Engineer: A lone phenylalanine sits among valines and isoleucines at this site on our target, molybdopterin-guanine dinucleotide biosynthesis protein A from Alphaproteobacteria. The binder is a 69-residue minibinder.

The target sequence is: MSTALASIDVGVVAERRDAANPWIDHVWTPSAVVHGAPAAEPWTIIHEDNGRAEFFVGLAKIELFASATAHYRDNLASGDPRVWVILRPTGVSPPFDLVAVTADPAEGEGYTQAGADLVDAVTMPASIIEFVAGFVAEHHVEREFFKRKRDRHPSDALSKRPRGDNDER

The starting binder is: ESLYQRLFRIAIELQKADDKELQEASKKMFQLSWKYRGGGVSNEELIEFIRKEFSDSVVDFVKKLLGMQ

Computed backbone of the complex, before any changes:
Amino acid sequence: MSTALASIDVGVVAERRDAANPWIDHVWTPSAVVHGAPAAEPWTIIHEDNGRAEFFVGLAKIELFASATAHYRDNLASGDPRVWVILRPTGVSPPFDLVAVTADPAEGEGYTQAGADLVDAVTMPASIIEFVAGFVAEHHVEREFFKRKRDRHPSDALSKRPRGDNDER
Amino acid sequence: ESLYQRLFRIAIELQKADDKELQEASKKMFQLSWKYRGGGVSNEELIEFIRKEFSDSVVDFVKKLLGMQ
Repeated sequence: MSTALASIDVGVVAERRDAANPWIDHVWTPSAVVHGAPAAEPWTIIHEDNGRAEFFVGLAKIELFASATAHYRDNLASGDPRVWVILRPTGVSPPFDLVAVTADPAEGEGYTQAGADLVDAVTMPASIIEFVAGFVAEHHVEREFFKRKRDRHPSDALSKRPRGDNDER
Repeated sequence: ESLYQRLFRIAIELQKADDKELQEASKKMFQLSWKYRGGGVSNEELIEFIRKEFSDSVVDFVKKLLGMQ
């Protein structure tokens, strides 16, 4: 079981547009992730203009894990760092639950397998980029470093039992 | 448009700025926006509020955003 080593407080903003298709009332799209924890009530309108509205959806935490630092690094190096927002339809009002917000693209893709969730990526804010980069710098360990702590089995005059280790031959 | 809505949207624009002082101001502004759920305010009243709570750099950014001098 993984335990997050850090977390980032965020707010989620989503856009509701009137649909061009007469059979669908609205199209929803996450539009921004904001750094910080706005003290607003979930699902309040922050802007409305001719068939478009933006809502403050609610609060979430971006949790960061040592096991995913390679994924964060690859995201940051992509030239367009992103944050994935996962919204699960409720069938009522409010229309979605905010399930997760993640900086790990593989975690985001994992949510698409169920088929019901709205999963979309938004631009990662610069202050969150800085936080995630600091996390990667502090916690990312190349496999070579862990291999130096691998059990050694001497075959000379002093015998030692091998230690259990995933990196053993 | 309420003061809450104006401050929230301004905070989003501050977050986008390539300037650490403005980015930090956005975090503070997100916290303040909820306190001011009352009715609308004039641009001048909004700027005077921002001037009391934030630096001249933030005030200048907001004036430009609103098309003021």

How do they meet?

Analyst: That residue is the target's Phe56, which joins Val13, Pro38 and Ile46 in a nonpolar patch. The binder's first helix lies across it, while the second follows the target loop from His35 to Glu41. Every structure and outcome here is computed, so the effects are plausible but untested.

Engineer: What does the mutation K27I do in the binder's second helix?

Analyst: Predicted affinity rises, and this mutant becomes the baseline. Lys27 rests against the target's His35, whereas Ile27 also covers Gly36. The binder's Phe30 trades Pro38 for Gly36 and Ala37, and its Gln31 gains a hydrogen bond to the Gly36 backbone. A compact nonpolar side chain probably lets the helix settle closer to the loop.

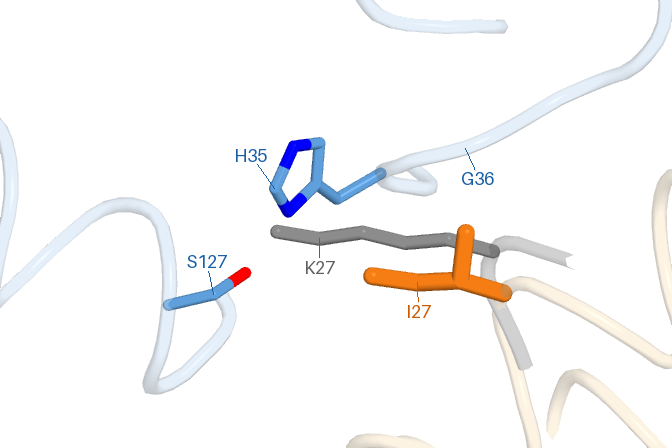
K27I, with the old side chain in gray, the new one in orange, and target residues His35, Gly36 and Ser127 in blue. Each close-up shows one of several predicted models, with close polar atoms joined by dashes; the text follows the consensus of the predictions, so the two can differ.

Engineer: With Ile27 in place, what about R9N in the first helix?

Analyst: Computed binding goes down sharply. Arg9 lies along the target's Ile46 and His47 and hydrogen-bonds to the Ile46 backbone. The mutant has no reliable placement, so I can only infer that asparagine is too short to do the same.

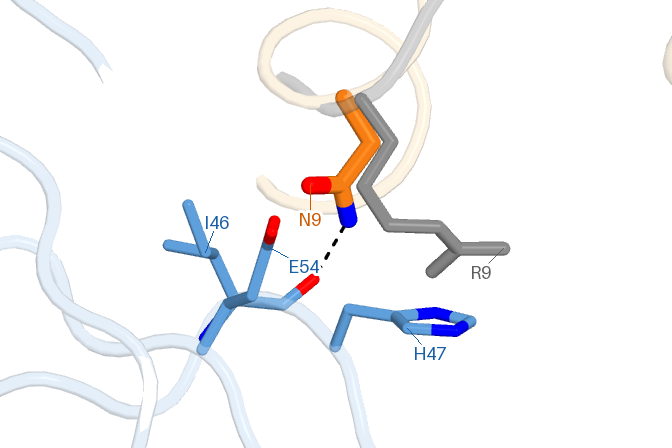
R9N beside the target's Ile46, His47 and Glu54.

Engineer: And adding a hydroxyl with F30Y?

Analyst: It is predicted to be harmful. Phe30 touches the target's Val34, Gly36 and Ala37; tyrosine keeps Val34 but shifts to Pro38. The binder's Ile27 and Gln31 both lose Gly36. The hydroxyl may be awkward to accommodate against this loop.

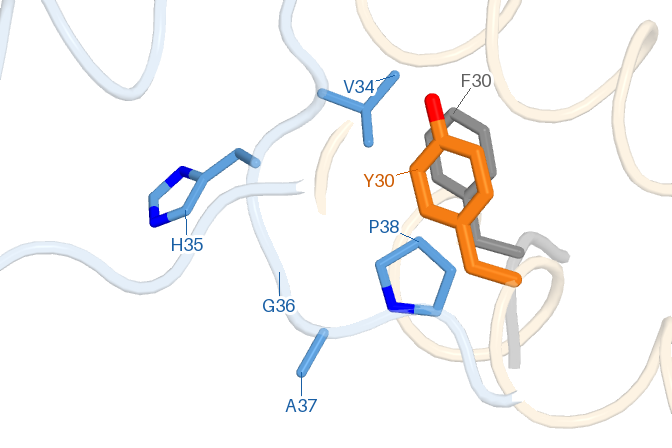
F30Y with the target's Val34 through Pro38.

Engineer: How does E1L fare at the binder's tip?

Analyst: The mutant is less likely to bind, by the model. Glu1 only grazes the target's His47. Leucine reaches Ile46, but the binder's Tyr4 loses its contacts with Thr44 and Ile46. The new nonpolar contact may come at a neighbor's expense.

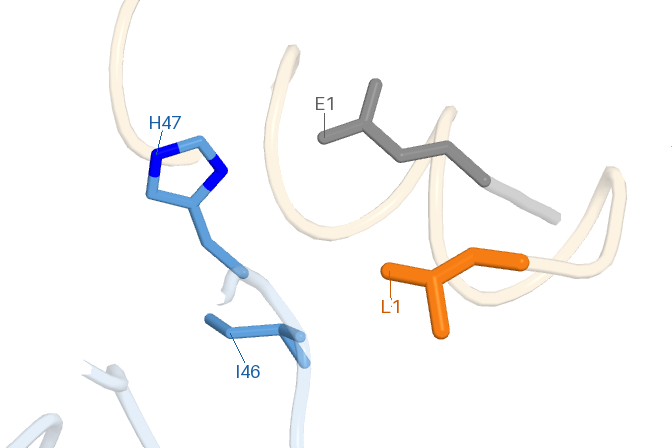
E1L near the target's Ile46 and His47.

Engineer: What happens with F8Y, in the first helix?

Analyst: Predicted affinity falls steeply. The binder's Phe8 nestles among the target's Val13, Pro38, Ile46 and Phe56, and with tyrosine the model finds no convincing arrangement. Burying a hydroxyl among these nonpolar groups would probably cost its hydrogen bonds to water.

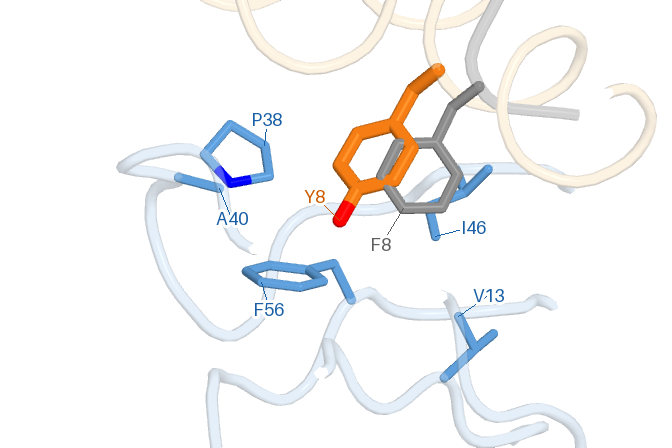
F8Y among the target's Val13, Pro38, Ala40, Ile46 and Phe56.

Engineer: And a larger ring, F8W?

Analyst: That is predicted to be severely damaging. Tryptophan keeps the target's Pro38, Ile46 and Phe56 and adds Val34 and Ala37, but loses Val13. The binder's Gln31 also loses its bond to Ala37, and Trp34 leaves Glu41. The extra bulk seems to disturb the second helix's fit.

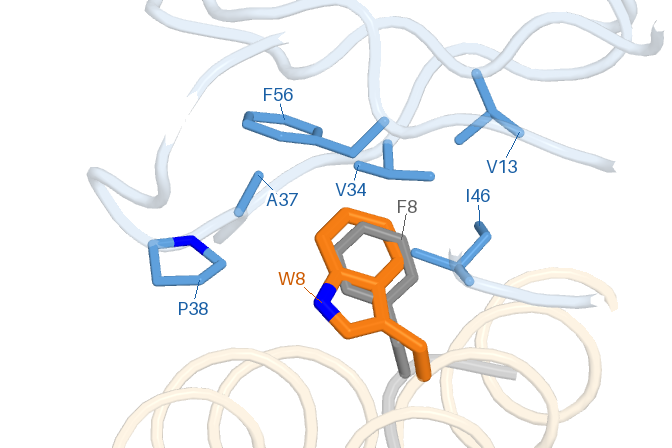
F8W with the target's Val13, Val34, Ala37, Pro38, Ile46 and Phe56.

Engineer: Further along the first helix, what does Q15E do?

Analyst: Computed binding drops a long way. Gln15 hydrogen-bonds to the backbone of the target's Val33 and His35 and touches Val34 and Pro125. No dependable pose emerges with glutamate. Despite its similar shape, it is charged and cannot donate a hydrogen bond, which likely makes it a poor partner for backbone carbonyls.

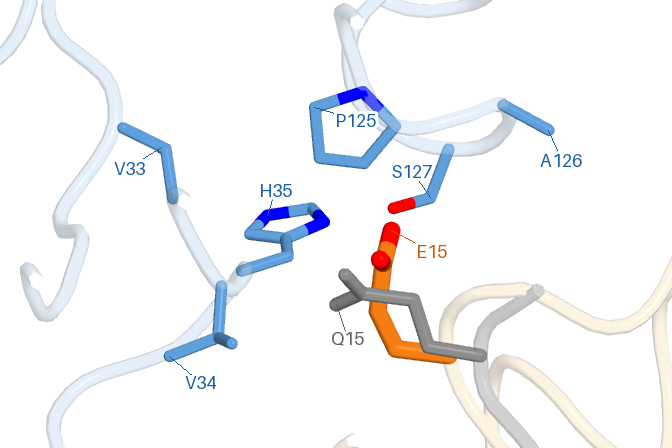
Q15E between the target's Val33 to His35 and Pro125 to Ser127.

Engineer: What about a lysine at position 8, F8K?

Analyst: By the model, this mutant is far less likely to bind. It cannot be placed with confidence. Presumably the nonpolar patch that holds Phe8 offers nothing to offset a buried charge.

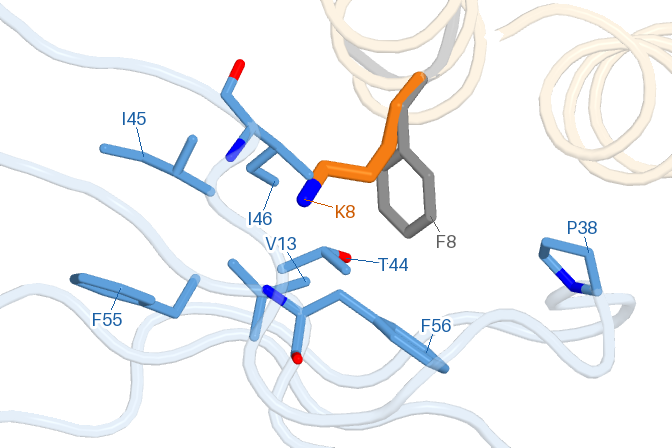
F8K laid onto the baseline's pose, with target residues including Val13, Pro38, Ile46 and Phe56.

Engineer: How does F30L compare?

Analyst: It is predicted to be harmless, with no real gain, so Phe30 stays. Leucine touches the target's Val34 and Pro38 in place of Val34, Gly36 and Ala37, and its backbone hydrogen-bonds to that of Ala39. Tyrosine makes a similar shift, so that alone cannot explain its penalty. This position seems to favor a purely nonpolar side chain, with or without a ring.

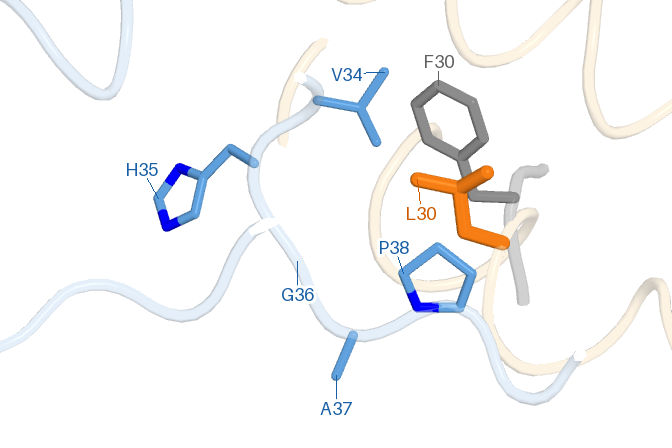
F30L alongside the target's Val34 through Pro38.

Engineer: And the same swap in the first helix, F8L?

Analyst: Predicted affinity falls heavily, and the binder's position becomes uncertain. Leucine is nonpolar but may be too small to span the patch from Val13 to Phe56. Together, the substitutions for Phe8 suggest that shape matters as well as hydrophobicity.

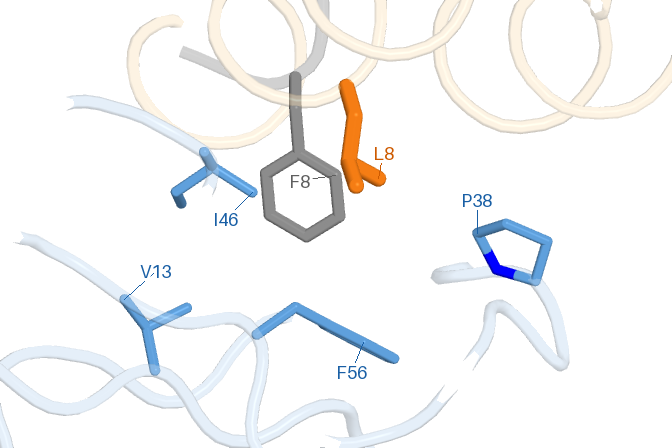
F8L facing the target's Val13, Pro38, Ile46 and Phe56.

Engineer: What does an aromatic residue do at position 9, with R9Y?

Analyst: It is predicted to be very harmful. Tyrosine still touches the target's Ile46 and His47, but arginine's backbone hydrogen bond is gone, and the binder's Tyr4 loses Thr44 and Ile46. A rigid ring probably cannot mimic a long, flexible hydrogen-bond donor.

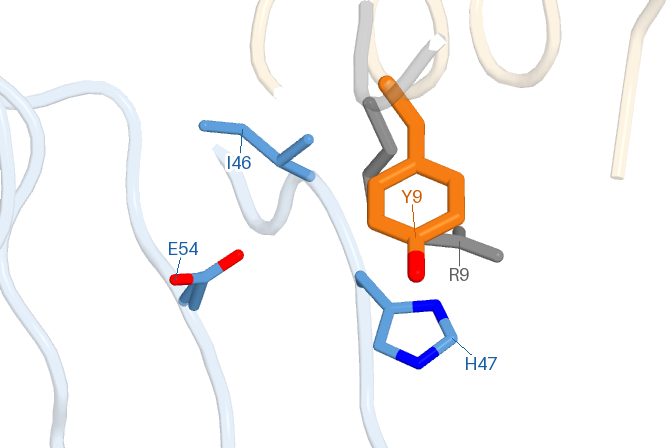
R9Y next to the target's Ile46, His47 and Glu54.

Engineer: What if Y4G removes a side chain altogether?

Analyst: Computed binding goes down markedly. The binder's Tyr4 hydrogen-bonds to the target's Thr44 and leans on Thr44 and Ile46, while glycine makes no lasting contact. Phe8 also loses Pro38. Besides leaving a gap, glycine may loosen the start of the helix.

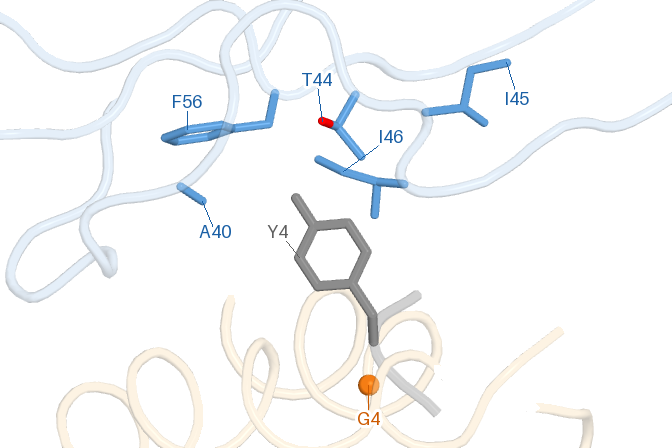
Y4G with the target's Ala40, Thr44, Ile45, Ile46 and Phe56.

Engineer: And removing only the hydroxyl, Y4F?

Analyst: This is predicted to be advantageous, and it joins K27I in the baseline. Phe4 stays against the target's Thr44 without the hydrogen bond or the Ile46 contact, while the binder's Glu1 gains a hydrogen bond to His47. The ring appears to be the useful part, though the contacts do not fully explain the gain.

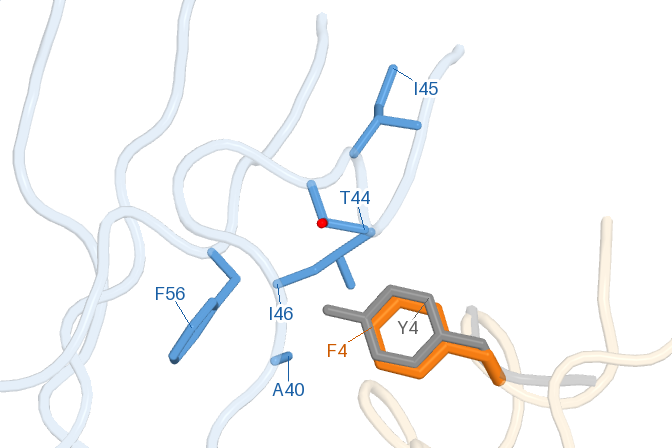
Y4F with the target's Ala40, Thr44, Ile45, Ile46 and Phe56.

Engineer: How does R9Y behave on this new baseline?

Analyst: Again predicted affinity falls sharply. Here Arg9 touches the target's Ile46 and hydrogen-bonds to His47, whereas tyrosine holds no stable contact. The binder's Gln15 also loses Val33 and Pro125. Arginine's reach and hydrogen bonding seem to matter in both backgrounds.

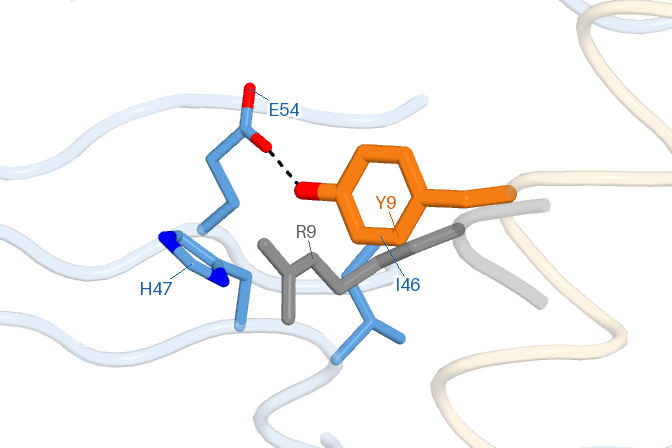
R9Y in the Phe4 background, near the target's Ile46, His47 and Glu54.

Engineer: What about Q31Y in the second helix?

Analyst: It is predicted to be tolerated, about level with the baseline, which keeps Gln31. Glutamine hydrogen-bonds to the backbone of the target's Gly36 and Ala37, and tyrosine makes no persistent contact. New contacts, such as the binder's Phe4 with Ala40, may compensate, but others are lost, so the explanation is uncertain.

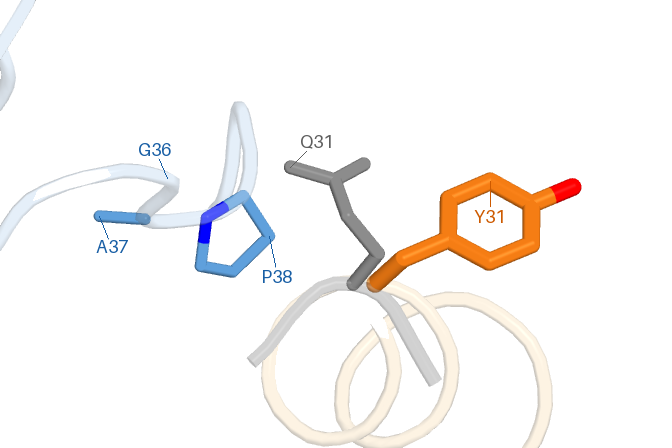
Q31Y by the target's Gly36, Ala37 and Pro38.

Engineer: And Q5E in the first helix?

Analyst: The model makes this mutant much less likely to bind. Glutamate keeps Gln5's contact with the target's Ile46 but loses the hydrogen bond to the Ile45 backbone. The binder's Phe8 and Phe30 also lose loop contacts. As at position 15, a neutral amide probably suits the target's backbone better than an acid.

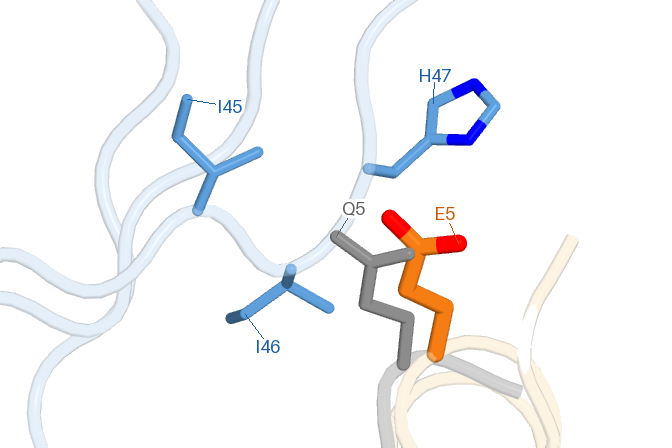
Q5E against the target's Ile45, Ile46 and His47.

Engineer: Which design comes out best overall?

Analyst: The one carrying Y4F/K27I, with a confidently modelled interface and predicted binding far above that of the start.

Its sequence is: ESLFQRLFRIAIELQKADDKELQEASIKMFQLSWKYRGGGVSNEELIEFIRKEFSDSVVDFVKKLLGMQ

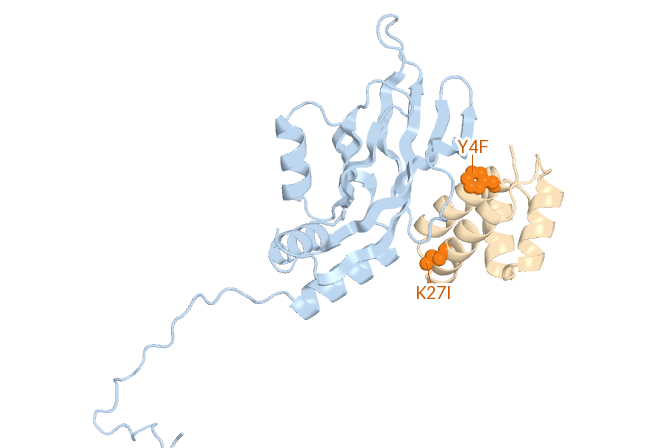
The final complex, with the target in pale blue, the binder in pale orange, and the changed side chains, Phe4 and Ile27, as orange spheres.

Engineer: So what does this target want from a binder?

Analyst: The predictions favor phenylalanine at binder position 8, fitted among the target's Val13, Pro38, Ile46 and Phe56. Around it they favor hydrogen-bond donors: Gln5 for the Ile45 backbone, Gln15 for the Val33 and His35 backbone, and Arg9 for Ile46 and His47.

They also favor nonpolar side chains at binder positions 4, 27 and 30: phenylalanine against Thr44, isoleucine over His35 and Gly36, and phenylalanine or leucine by Val34. Position 31 tolerates tyrosine. The binder's Lys20 forms a salt bridge with Glu130 and its Trp34 lies along the loop, but their importance is untested.

The predictions argue against acids at binder positions 5 and 15, asparagine or tyrosine at 9, glycine at 4, leucine at 1, tyrosine at 30, and anything smaller, larger or more polar than phenylalanine at 8.